# Editing an antibody Fv against a bacterial DUF6429 domain-containing protein

Target sequence: MQKDKINMLTLLLLYLNSWEEKGYFEPVRRAWKGHDFDTLNKLEEEGLITQSKTAKSLFLTEKGIEVAKGLESLLNNLKVE

Starting Fv, with heavy (H:) and light (L:) chains each numbered sequentially: VH: EVQLQQSGAELVRPGALVKLSCKASGFTIKFYPIHWVKQRPEQGLEWIGWIHPGLGLIIYDPRFRGKASITADTSSNTAYLQLSSLTSEDAAVYYCATTRILGDQYYGYWGQGTTLTVSA VL: DIQMTQSPSSLFASLGGKVTITCKASQDIYNRLAWFQHKPGKGPRLLIHYASTLAPGIPSRFSGSGSGRDYSFSISNLEPEDIATYYCLQVIGIQTFGGGTKLEIK

The predicted pose of the binder on its target:
Amino acid sequence: MQKDKINMLTLLLLYLNSWEEKGYFEPVRRAWKGHDFDTLNKLEEEGLITQSKTAKSLFLTEKGIEVAKGLESLLNNLKVE
Amino acid sequence: EVQLQQSGAELVRPGALVKLSCKASGFTIKFYPIHWVKQRPEQGLEWIGWIHPGLGLIIYDPRFRGKASITADTSSNTAYLQLSSLTSEDAAVYYCATTRILGDQYYGYWGQGTTLTVSA
Amino acid sequence: DIQMTQSPSSLFASLGGKVTITCKASQDIYNRLAWFQHKPGKGPRLLIHYASTLAPGIPSRFSGSGSGRDYSFSISNLEPEDIATYYCLQVIGIQTFGGGTKLEIK
């Protein structure tokens, strides 16, 4: 469905614009919330991101990073002239 | 844990249509590409195409356009390969496969294959 | 379309020995190449991805190398379980298998 496509592309965009925030033992990946509320809520429902009520940014989960890396790999393999 | 379970052997008549299935467990196919591969003993392996169900994107080798139709049903976690206008050239073992990237590790998973026989 | 030329089409080797298989692409594939082992009655098994990186659980006696259009795959310390057909696969756009190499051990 077109909604699923929008959600997957939004996840990829979140990942590509994300930054690593270094912690003492385990770094995390964060991205800005600048996307449709229903899209972000669906991505969270699917376990791909974790949102905070008060922050302007969100966290990508391990599953979200895995899925996004797979999407990025597909793009890299569709190289055109 | 990650498994691709393919449907059983098929015996079909020339000119008929068949739909092969590939049910995933241990992961959700919505988020990953599912590939289809044809294997004939004298011809080796041939890539047919892939579908990414979440993106709604399907890519075919041009040699299989008009012959193969790849679909997926995310509610049943199953991908399908439909073959039409069957001939003896379509008799083969058909595999589904997927890939996952976990950290720096690249995993390949394959189904057990489905044998398609086309009887004269 | 990118064509893959795999050589040789068949090999005979001794236990404990080493074999090398090559794949040449019709154009640069930027290390987007995988190697697979295929035994009758089973699905293919991923050995190497991105030209040279071993898949998880694959013994280090399997190796891959190359760049551009020219890629090689080697098995050292051959074991009876290595009797199989081996394929390269380029994964840019329309993916293409090499013709395969049937390995037999005397």

Nothing here was measured: every structure and every effect on binding is a computed prediction.

## L:p.Tyr30Asn

L:Tyr30, in CDR-L1, only grazes target Lys79. The predicted binding outlook for L:p.Tyr30Asn is positive, and this mutant becomes the working design. The smaller asparagine makes no steady target contact, and H:Lys30 stops packing against target Asp4. The ring seems dispensable, but the contacts don't explain the gain.

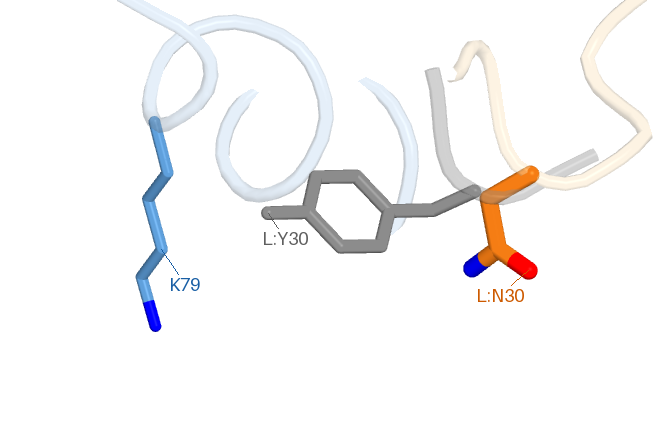
L:p.Tyr30Asn near target Lys79, with the old side chain gray, the new one orange and target residues blue. Each close-up shows one of several predicted models, with close polar atoms joined by dashes; the text goes by what most predictions agree on, which may be fewer bonds.

## H:p.Lys30Arg and H:p.Leu55Tyr

H:Lys30 in CDR-H1 forms salt bridges with target Asp4 and Glu46, while H:Leu55 in CDR-H2 rests on target Leu9 and Leu71. Judged against the working design, the pair confers greatly diminished predicted binding. No reliable pose emerges. Arginine keeps the charge but changes its geometry, and tyrosine may crowd the leucines; either could be responsible.

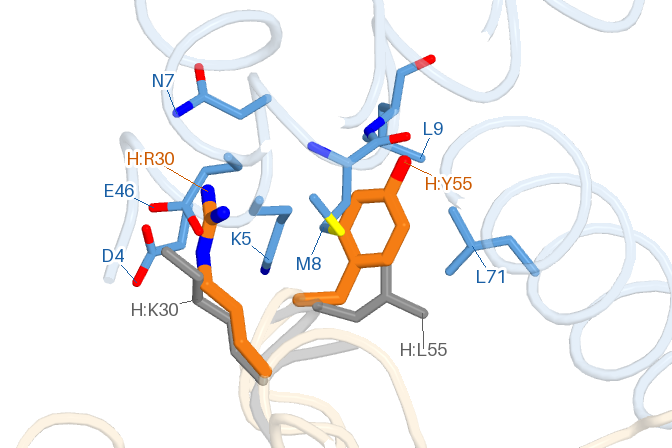
H:p.Lys30Arg and H:p.Leu55Tyr laid onto the earlier pose, near target Asp4, Leu9, Glu46 and Leu71.

## H:p.Phe31Ser and H:p.Ile101Leu

H:Phe31 in CDR-H1 nestles among target Met8, Glu46, Leu48, Lys63 and Val67. H:Ile101 in CDR-H3 brushes target Glu66, Lys69 and Ser73. Together, the edits seem to hurt predicted binding badly, and the complex becomes uncertain. Small, polar serine would leave the ring's pocket underfilled, though the leucine may contribute too.

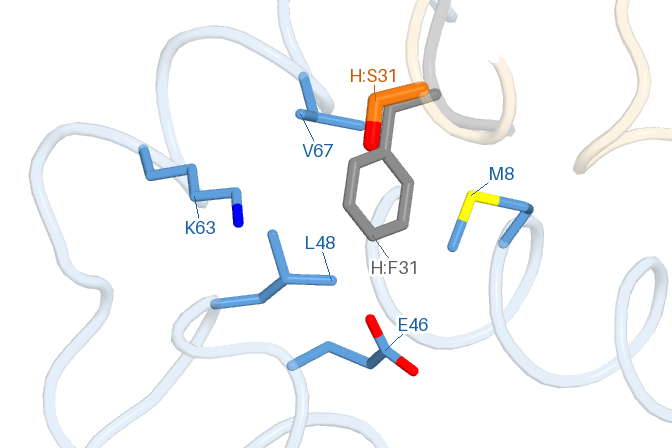
H:p.Phe31Ser laid onto the earlier pose, among target Met8, Glu46, Leu48, Lys63 and Val67.

## H:p.Phe31Ile

Here the pocket-filling H:Phe31 changes alone. The edit sharply decreases the binder's predicted affinity, again leaving no dependable pose. Isoleucine is hydrophobic but shorter and branched, which suggests that the pocket needs the ring's reach and flat shape as well as a nonpolar surface.

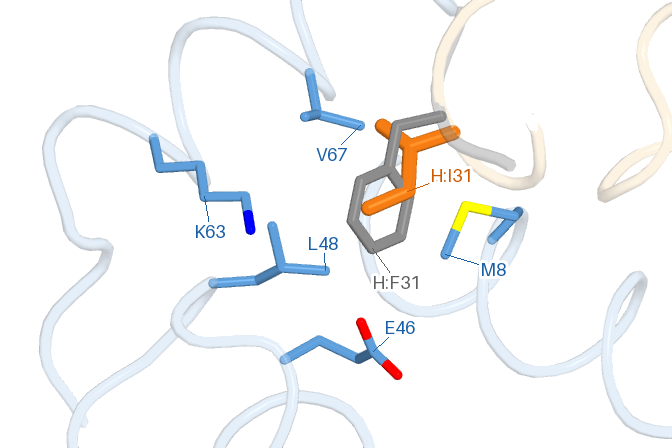
H:p.Phe31Ile with target Met8, Glu46, Leu48, Lys63 and Val67.

## L:p.Arg32Gly

L:Arg32 in CDR-L1 hydrogen-bonds to target Asn77 in the starting design, but only skims it in the working design. The modelled outlook for glycine is negative. It has no lasting target contact, although H:Lys30 regains its packing against target Asp4. Losing a long polar side chain, or loosening the loop, could explain the cost.

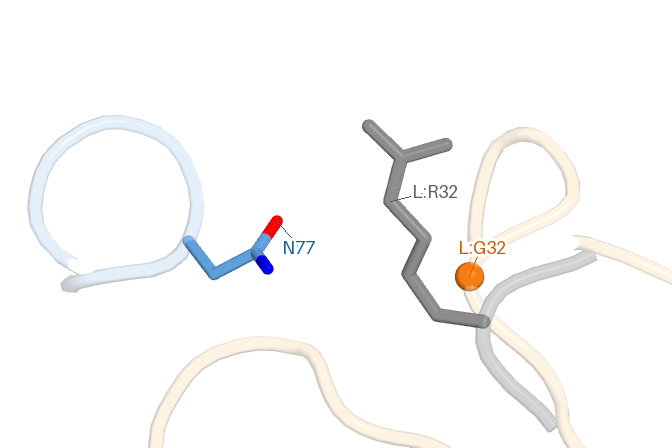
L:p.Arg32Gly near target Asn77.

## H:p.Lys30Gln, H:p.His52Arg and H:p.Arg100Ile

H:Lys30 pairs with target Asp4 and Glu46, H:His52 in CDR-H2 lies against target Leu71 and Leu74, and H:Arg100 in CDR-H3 pairs with target Glu66. This mutant is predicted to bind far more weakly than the working design, and cannot be placed reliably. It removes salt-bridging charges and puts a new charge beside leucines, but those effects can't be separated.

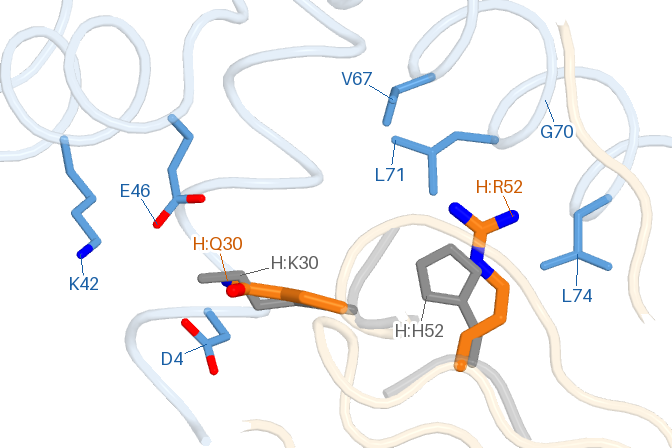
H:p.Lys30Gln and H:p.His52Arg laid onto the earlier pose, near target Asp4, Glu46, Leu71 and Leu74.

## H:p.Tyr32Met and H:p.Leu55Gly

H:Tyr32 in CDR-H1 hydrogen-bonds to target Glu66 and packs against it and Val67; H:Leu55 covers target Leu9 and Leu71. The pair appears to damage predicted binding severely, with no convincing pose. Methionine lacks the hydroxyl and glycine offers no hydrophobic cover, so both are plausible causes.

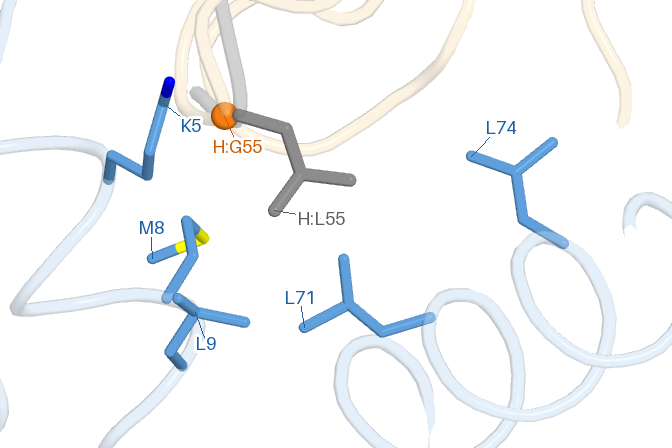
H:p.Leu55Gly laid onto the earlier pose, near target Leu9 and Leu71.

## H:p.Leu57Met and H:p.Thr99Met

H:Leu57 in CDR-H2 lightly touches target Leu78, and H:Thr99 in CDR-H3 has no steady target contact. These edits increase predicted affinity, and both join the working design. H:Met57 still only grazes target Leu78 and H:Met99 gains no partner, so the contacts leave the improvement unexplained.

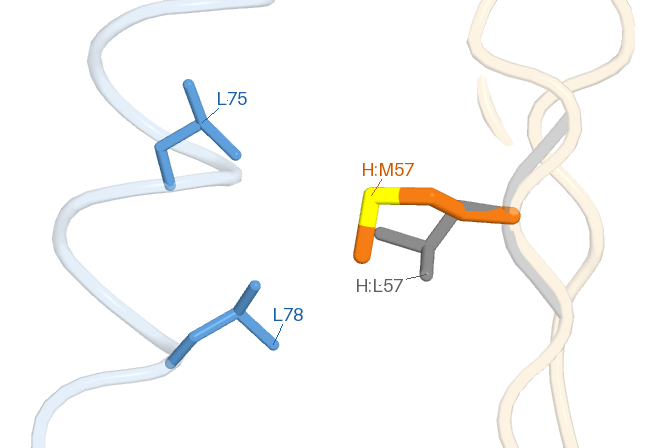
H:p.Leu57Met near target Leu75 and Leu78.

## L:p.Ile92Phe

L:Ile92 in CDR-L3 leans on target Lys79. The computed binding outlook with phenylalanine is negative. The ring merely brushes target Asn77, which loses its hydrogen bonds to L:Arg32 and the L:Gly93 backbone. Target Asn77 bonds to the L:Val91 backbone instead, while H:Tyr32 and H:Ile59 gain packing on target Val67 and Leu78, respectively. The extra bulk probably shifts the fit unfavorably.

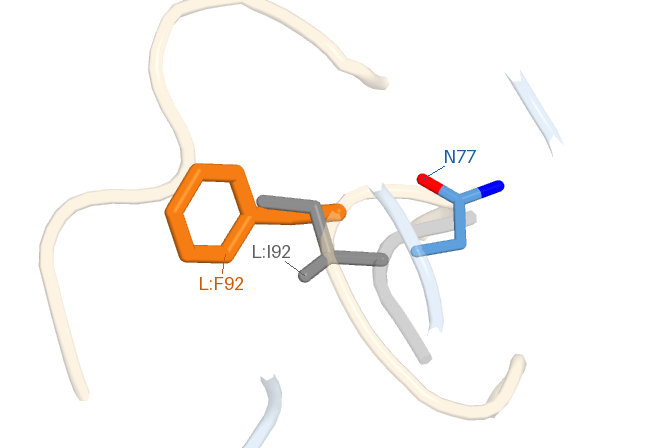
L:p.Ile92Phe near target Asn77, with the old binder laid onto the new pose.

## H:p.Ile29Val and H:p.Leu102Ile

H:Ile29 in CDR-H1 makes no steady target contact, while H:Leu102 in CDR-H3 packs against target Glu66. Compared with the working design, the pair confers improved predicted binding and is carried forward. H:Val29 stays off the target and H:Ile102 keeps the same partner. Subtle changes in loop shape might be responsible.

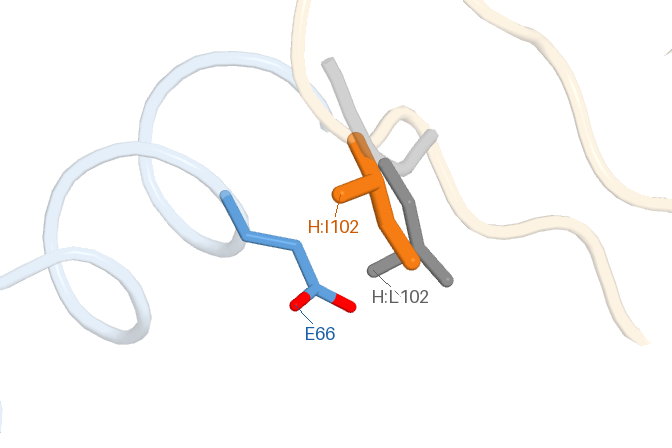
H:p.Leu102Ile beside target Glu66.

## H:p.Phe31Ile, H:p.Tyr32Phe and H:p.Gly56Pro

H:Phe31 fills its pocket, H:Tyr32 hydrogen-bonds to target Glu66, and H:Gly56 in CDR-H2 grazes target Met1. The trio seems to hurt modelled binding greatly. H:Ile31 reaches only target Lys63 and Val67, and H:Phe32 touches Glu66 without the hydrogen bond. Backbone bonding to target Lys5 moves from H:Gly54 to H:Leu55 and H:Pro56. H:Lys30 also loses its bridge to target Asp4, and H:Leu55 leaves Leu9. The isoleucine was damaging alone, so it probably explains part of this.

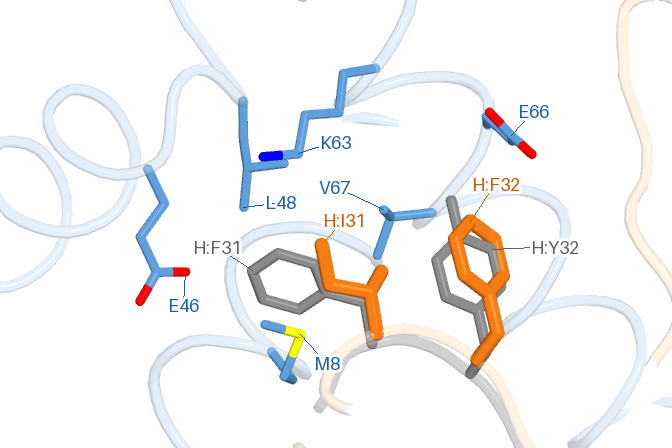
H:p.Phe31Ile and H:p.Tyr32Phe with target Met8, Leu48, Lys63, Glu66 and Val67.

## H:p.Pro53Leu, H:p.Arg100His and H:p.Tyr106Gln

H:Arg100 forms a salt bridge with target Glu66; H:Pro53 in CDR-H2 and H:Tyr106 in CDR-H3 have no stable target partners. The changes raise predicted affinity, and all enter the working design. None of the new residues contacts the target steadily. H:Met57 now packs against target Leu78, while H:Leu55 leaves target Leu9 and L:Ile92 leaves target Val80. The salt bridge is dispensable in this combination, but the source of the gain is unclear.

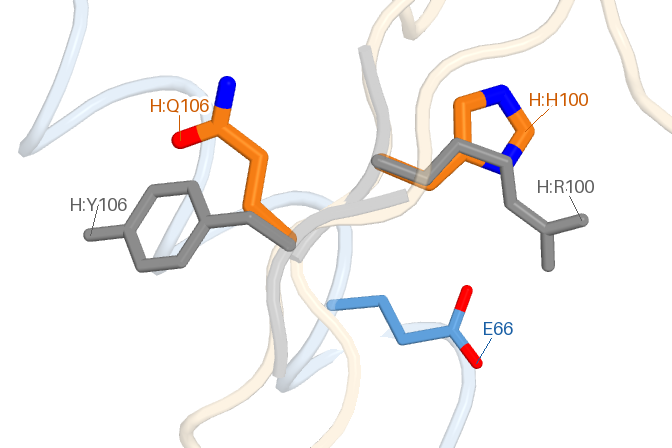
H:p.Arg100His and H:p.Tyr106Gln, shown with target Glu66.

## H:p.Asp104Ala

H:Asp104 in CDR-H3 makes only glancing contact with target Lys69. The predicted outlook for alanine is strongly negative. It has no steady contact, and target Lys69 loses both its packing with H:Ile101 and its hydrogen bond to the H:Gly103 backbone, although H:Leu55 regains target Leu9. The aspartate may shape the loop or attract the lysine's positive charge.

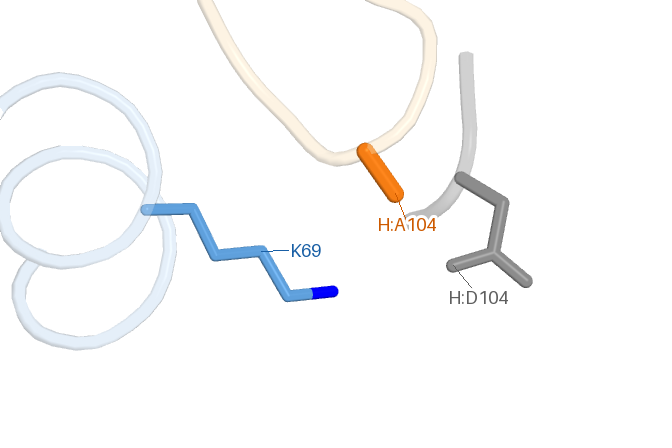
H:p.Asp104Ala near target Lys69.

## H:p.Ile102Tyr and L:p.Arg32Tyr

H:Ile102 rests on target Glu66, and L:Arg32 now hydrogen-bonds to target Asn77. Against the working design, the tyrosines confer much weaker predicted binding. H:Tyr102 contacts target Ser73 instead, and L:Tyr32 packs against Asn77 without bonding. H:Ile101 and H:Gly103 both lose target Lys69, suggesting a displaced CDR-H3, though neither edit is isolated.

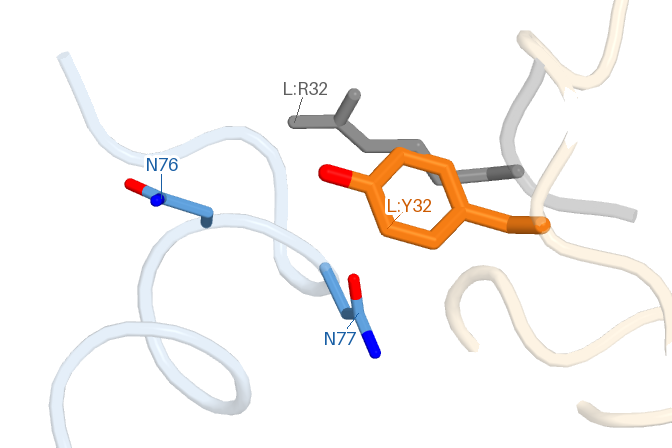
L:p.Arg32Tyr near target Asn76 and Asn77.

## L:p.Ile92Val

L:Ile92 packs against target Lys79. Trimming it to valine seems not to matter for predicted binding, and the working design keeps isoleucine. Valine gives up that packing and just brushes target Asn77. The Lys79 contact therefore looks optional, and phenylalanine's earlier cost more likely came from bulk.

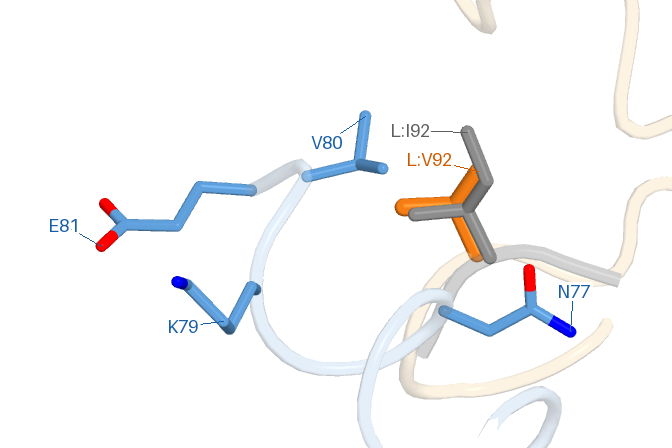
L:p.Ile92Val near target Asn77, Lys79, Val80 and Glu81.

## H:p.Phe31Tyr and H:p.Pro33Val

H:Phe31 occupies the pocket by target Met8 and Leu48, and H:Pro33, also in CDR-H1, sits on target Leu74. The pair greatly decreases predicted affinity. Both positions keep their partners, and H:Tyr31 even adds a hydrogen bond to target Glu46. H:Leu55 regains target Leu9, but H:Met57 loses Leu78, and H:Ile101 and H:Gly103 lose Lys69. Accommodating the hydroxyl or losing proline's rigidity may disturb the wider fit.

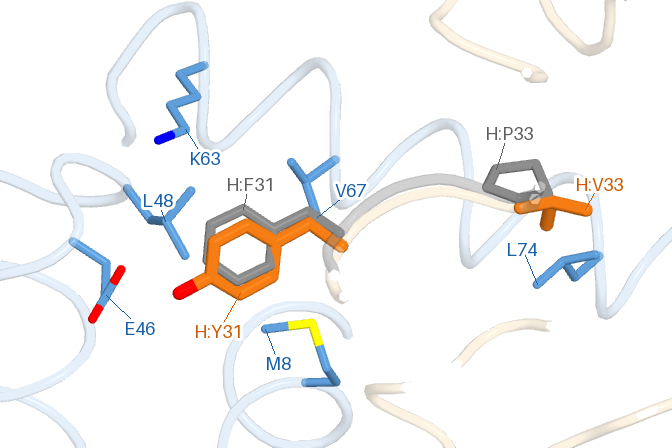
H:p.Phe31Tyr and H:p.Pro33Val with target Met8, Glu46, Leu48, Val67 and Leu74.

## H:p.Ile102Leu and H:p.Gly103Ala

H:Ile102 packs against target Glu66, and the H:Gly103 backbone hydrogen-bonds to target Lys69. The expected binding outlook for this mutant is negative. The restored leucine has no steady contact, alanine touches target Lys69 without the bond, and H:Ile101 loses that lysine. The loop may need glycine's flexibility, isoleucine's shape or both.

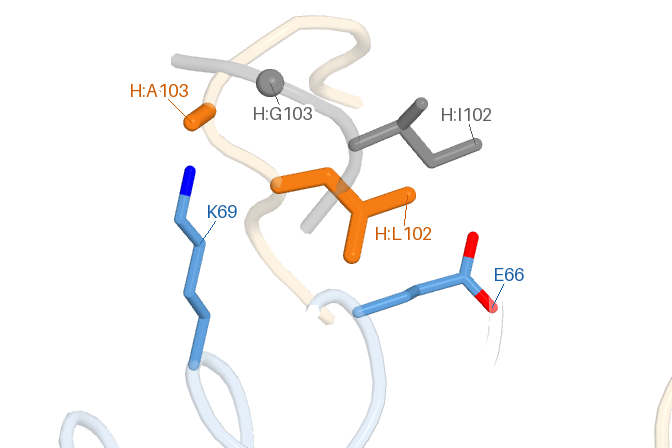
H:p.Ile102Leu and H:p.Gly103Ala near target Glu66 and Lys69.

## The final design

The best design overall carries L:p.Tyr30Asn, H:p.Ile29Val, H:p.Pro53Leu, H:p.Leu57Met, H:p.Thr99Met, H:p.Arg100His, H:p.Leu102Ile and H:p.Tyr106Gln. It is predicted to bind far better than the starting Fv, with a confidently modelled interface.

Final sequence: VH: EVQLQQSGAELVRPGALVKLSCKASGFTVKFYPIHWVKQRPEQGLEWIGWIHLGLGMIIYDPRFRGKASITADTSSNTAYLQLSSLTSEDAAVYYCATMHIIGDQQYGYWGQGTTLTVSA VL: DIQMTQSPSSLFASLGGKVTITCKASQDINNRLAWFQHKPGKGPRLLIHYASTLAPGIPSRFSGSGSGRDYSFSISNLEPEDIATYYCLQVIGIQTFGGGTKLEIK

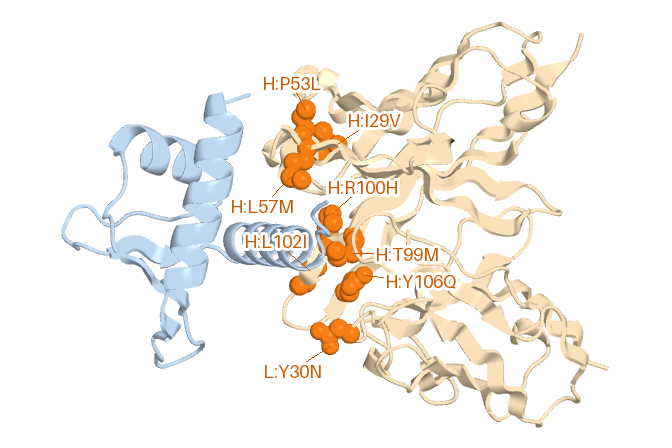
The final complex, with the target pale blue, the binder pale orange and side chains that differ from the start as orange spheres.

## What this target wants

The predictions favor phenylalanine at H:31, filling the pocket around target Met8, Leu48 and Val67. Beside it, the best design keeps positive H:Lys30 facing target Asp4 and Glu46, and H:Tyr32's hydroxyl bonded to Glu66. H:Pro33, H:Trp50, H:His52, H:Leu55 and H:Met57 supply rings and nonpolar surfaces for target Leu71, Leu74 and Leu78, while the H:Gly54 backbone bonds to Lys5. Apart from H:31, these positions were changed only in combination or not at all, so their individual needs are less certain.

In CDR-H3, the predictions favor isoleucines at H:101 and H:102, glycine at H:103 and aspartate at H:104, which together present the loop to target Glu66 and Lys69. On the light chain, they favor hydrogen bonds to target Asn77 from L:Arg32 and the L:Gly93 backbone, with isoleucine or valine at L:92.

The predicted gains came mostly from positions with little or no target contact. The changes to avoid are shrinking H:Phe31, stripping the side chains from H:Asp104 or L:Arg32, putting a bulky ring at L:92, and accepting a new contact at the expense of the hold on target Lys69 or Asn77.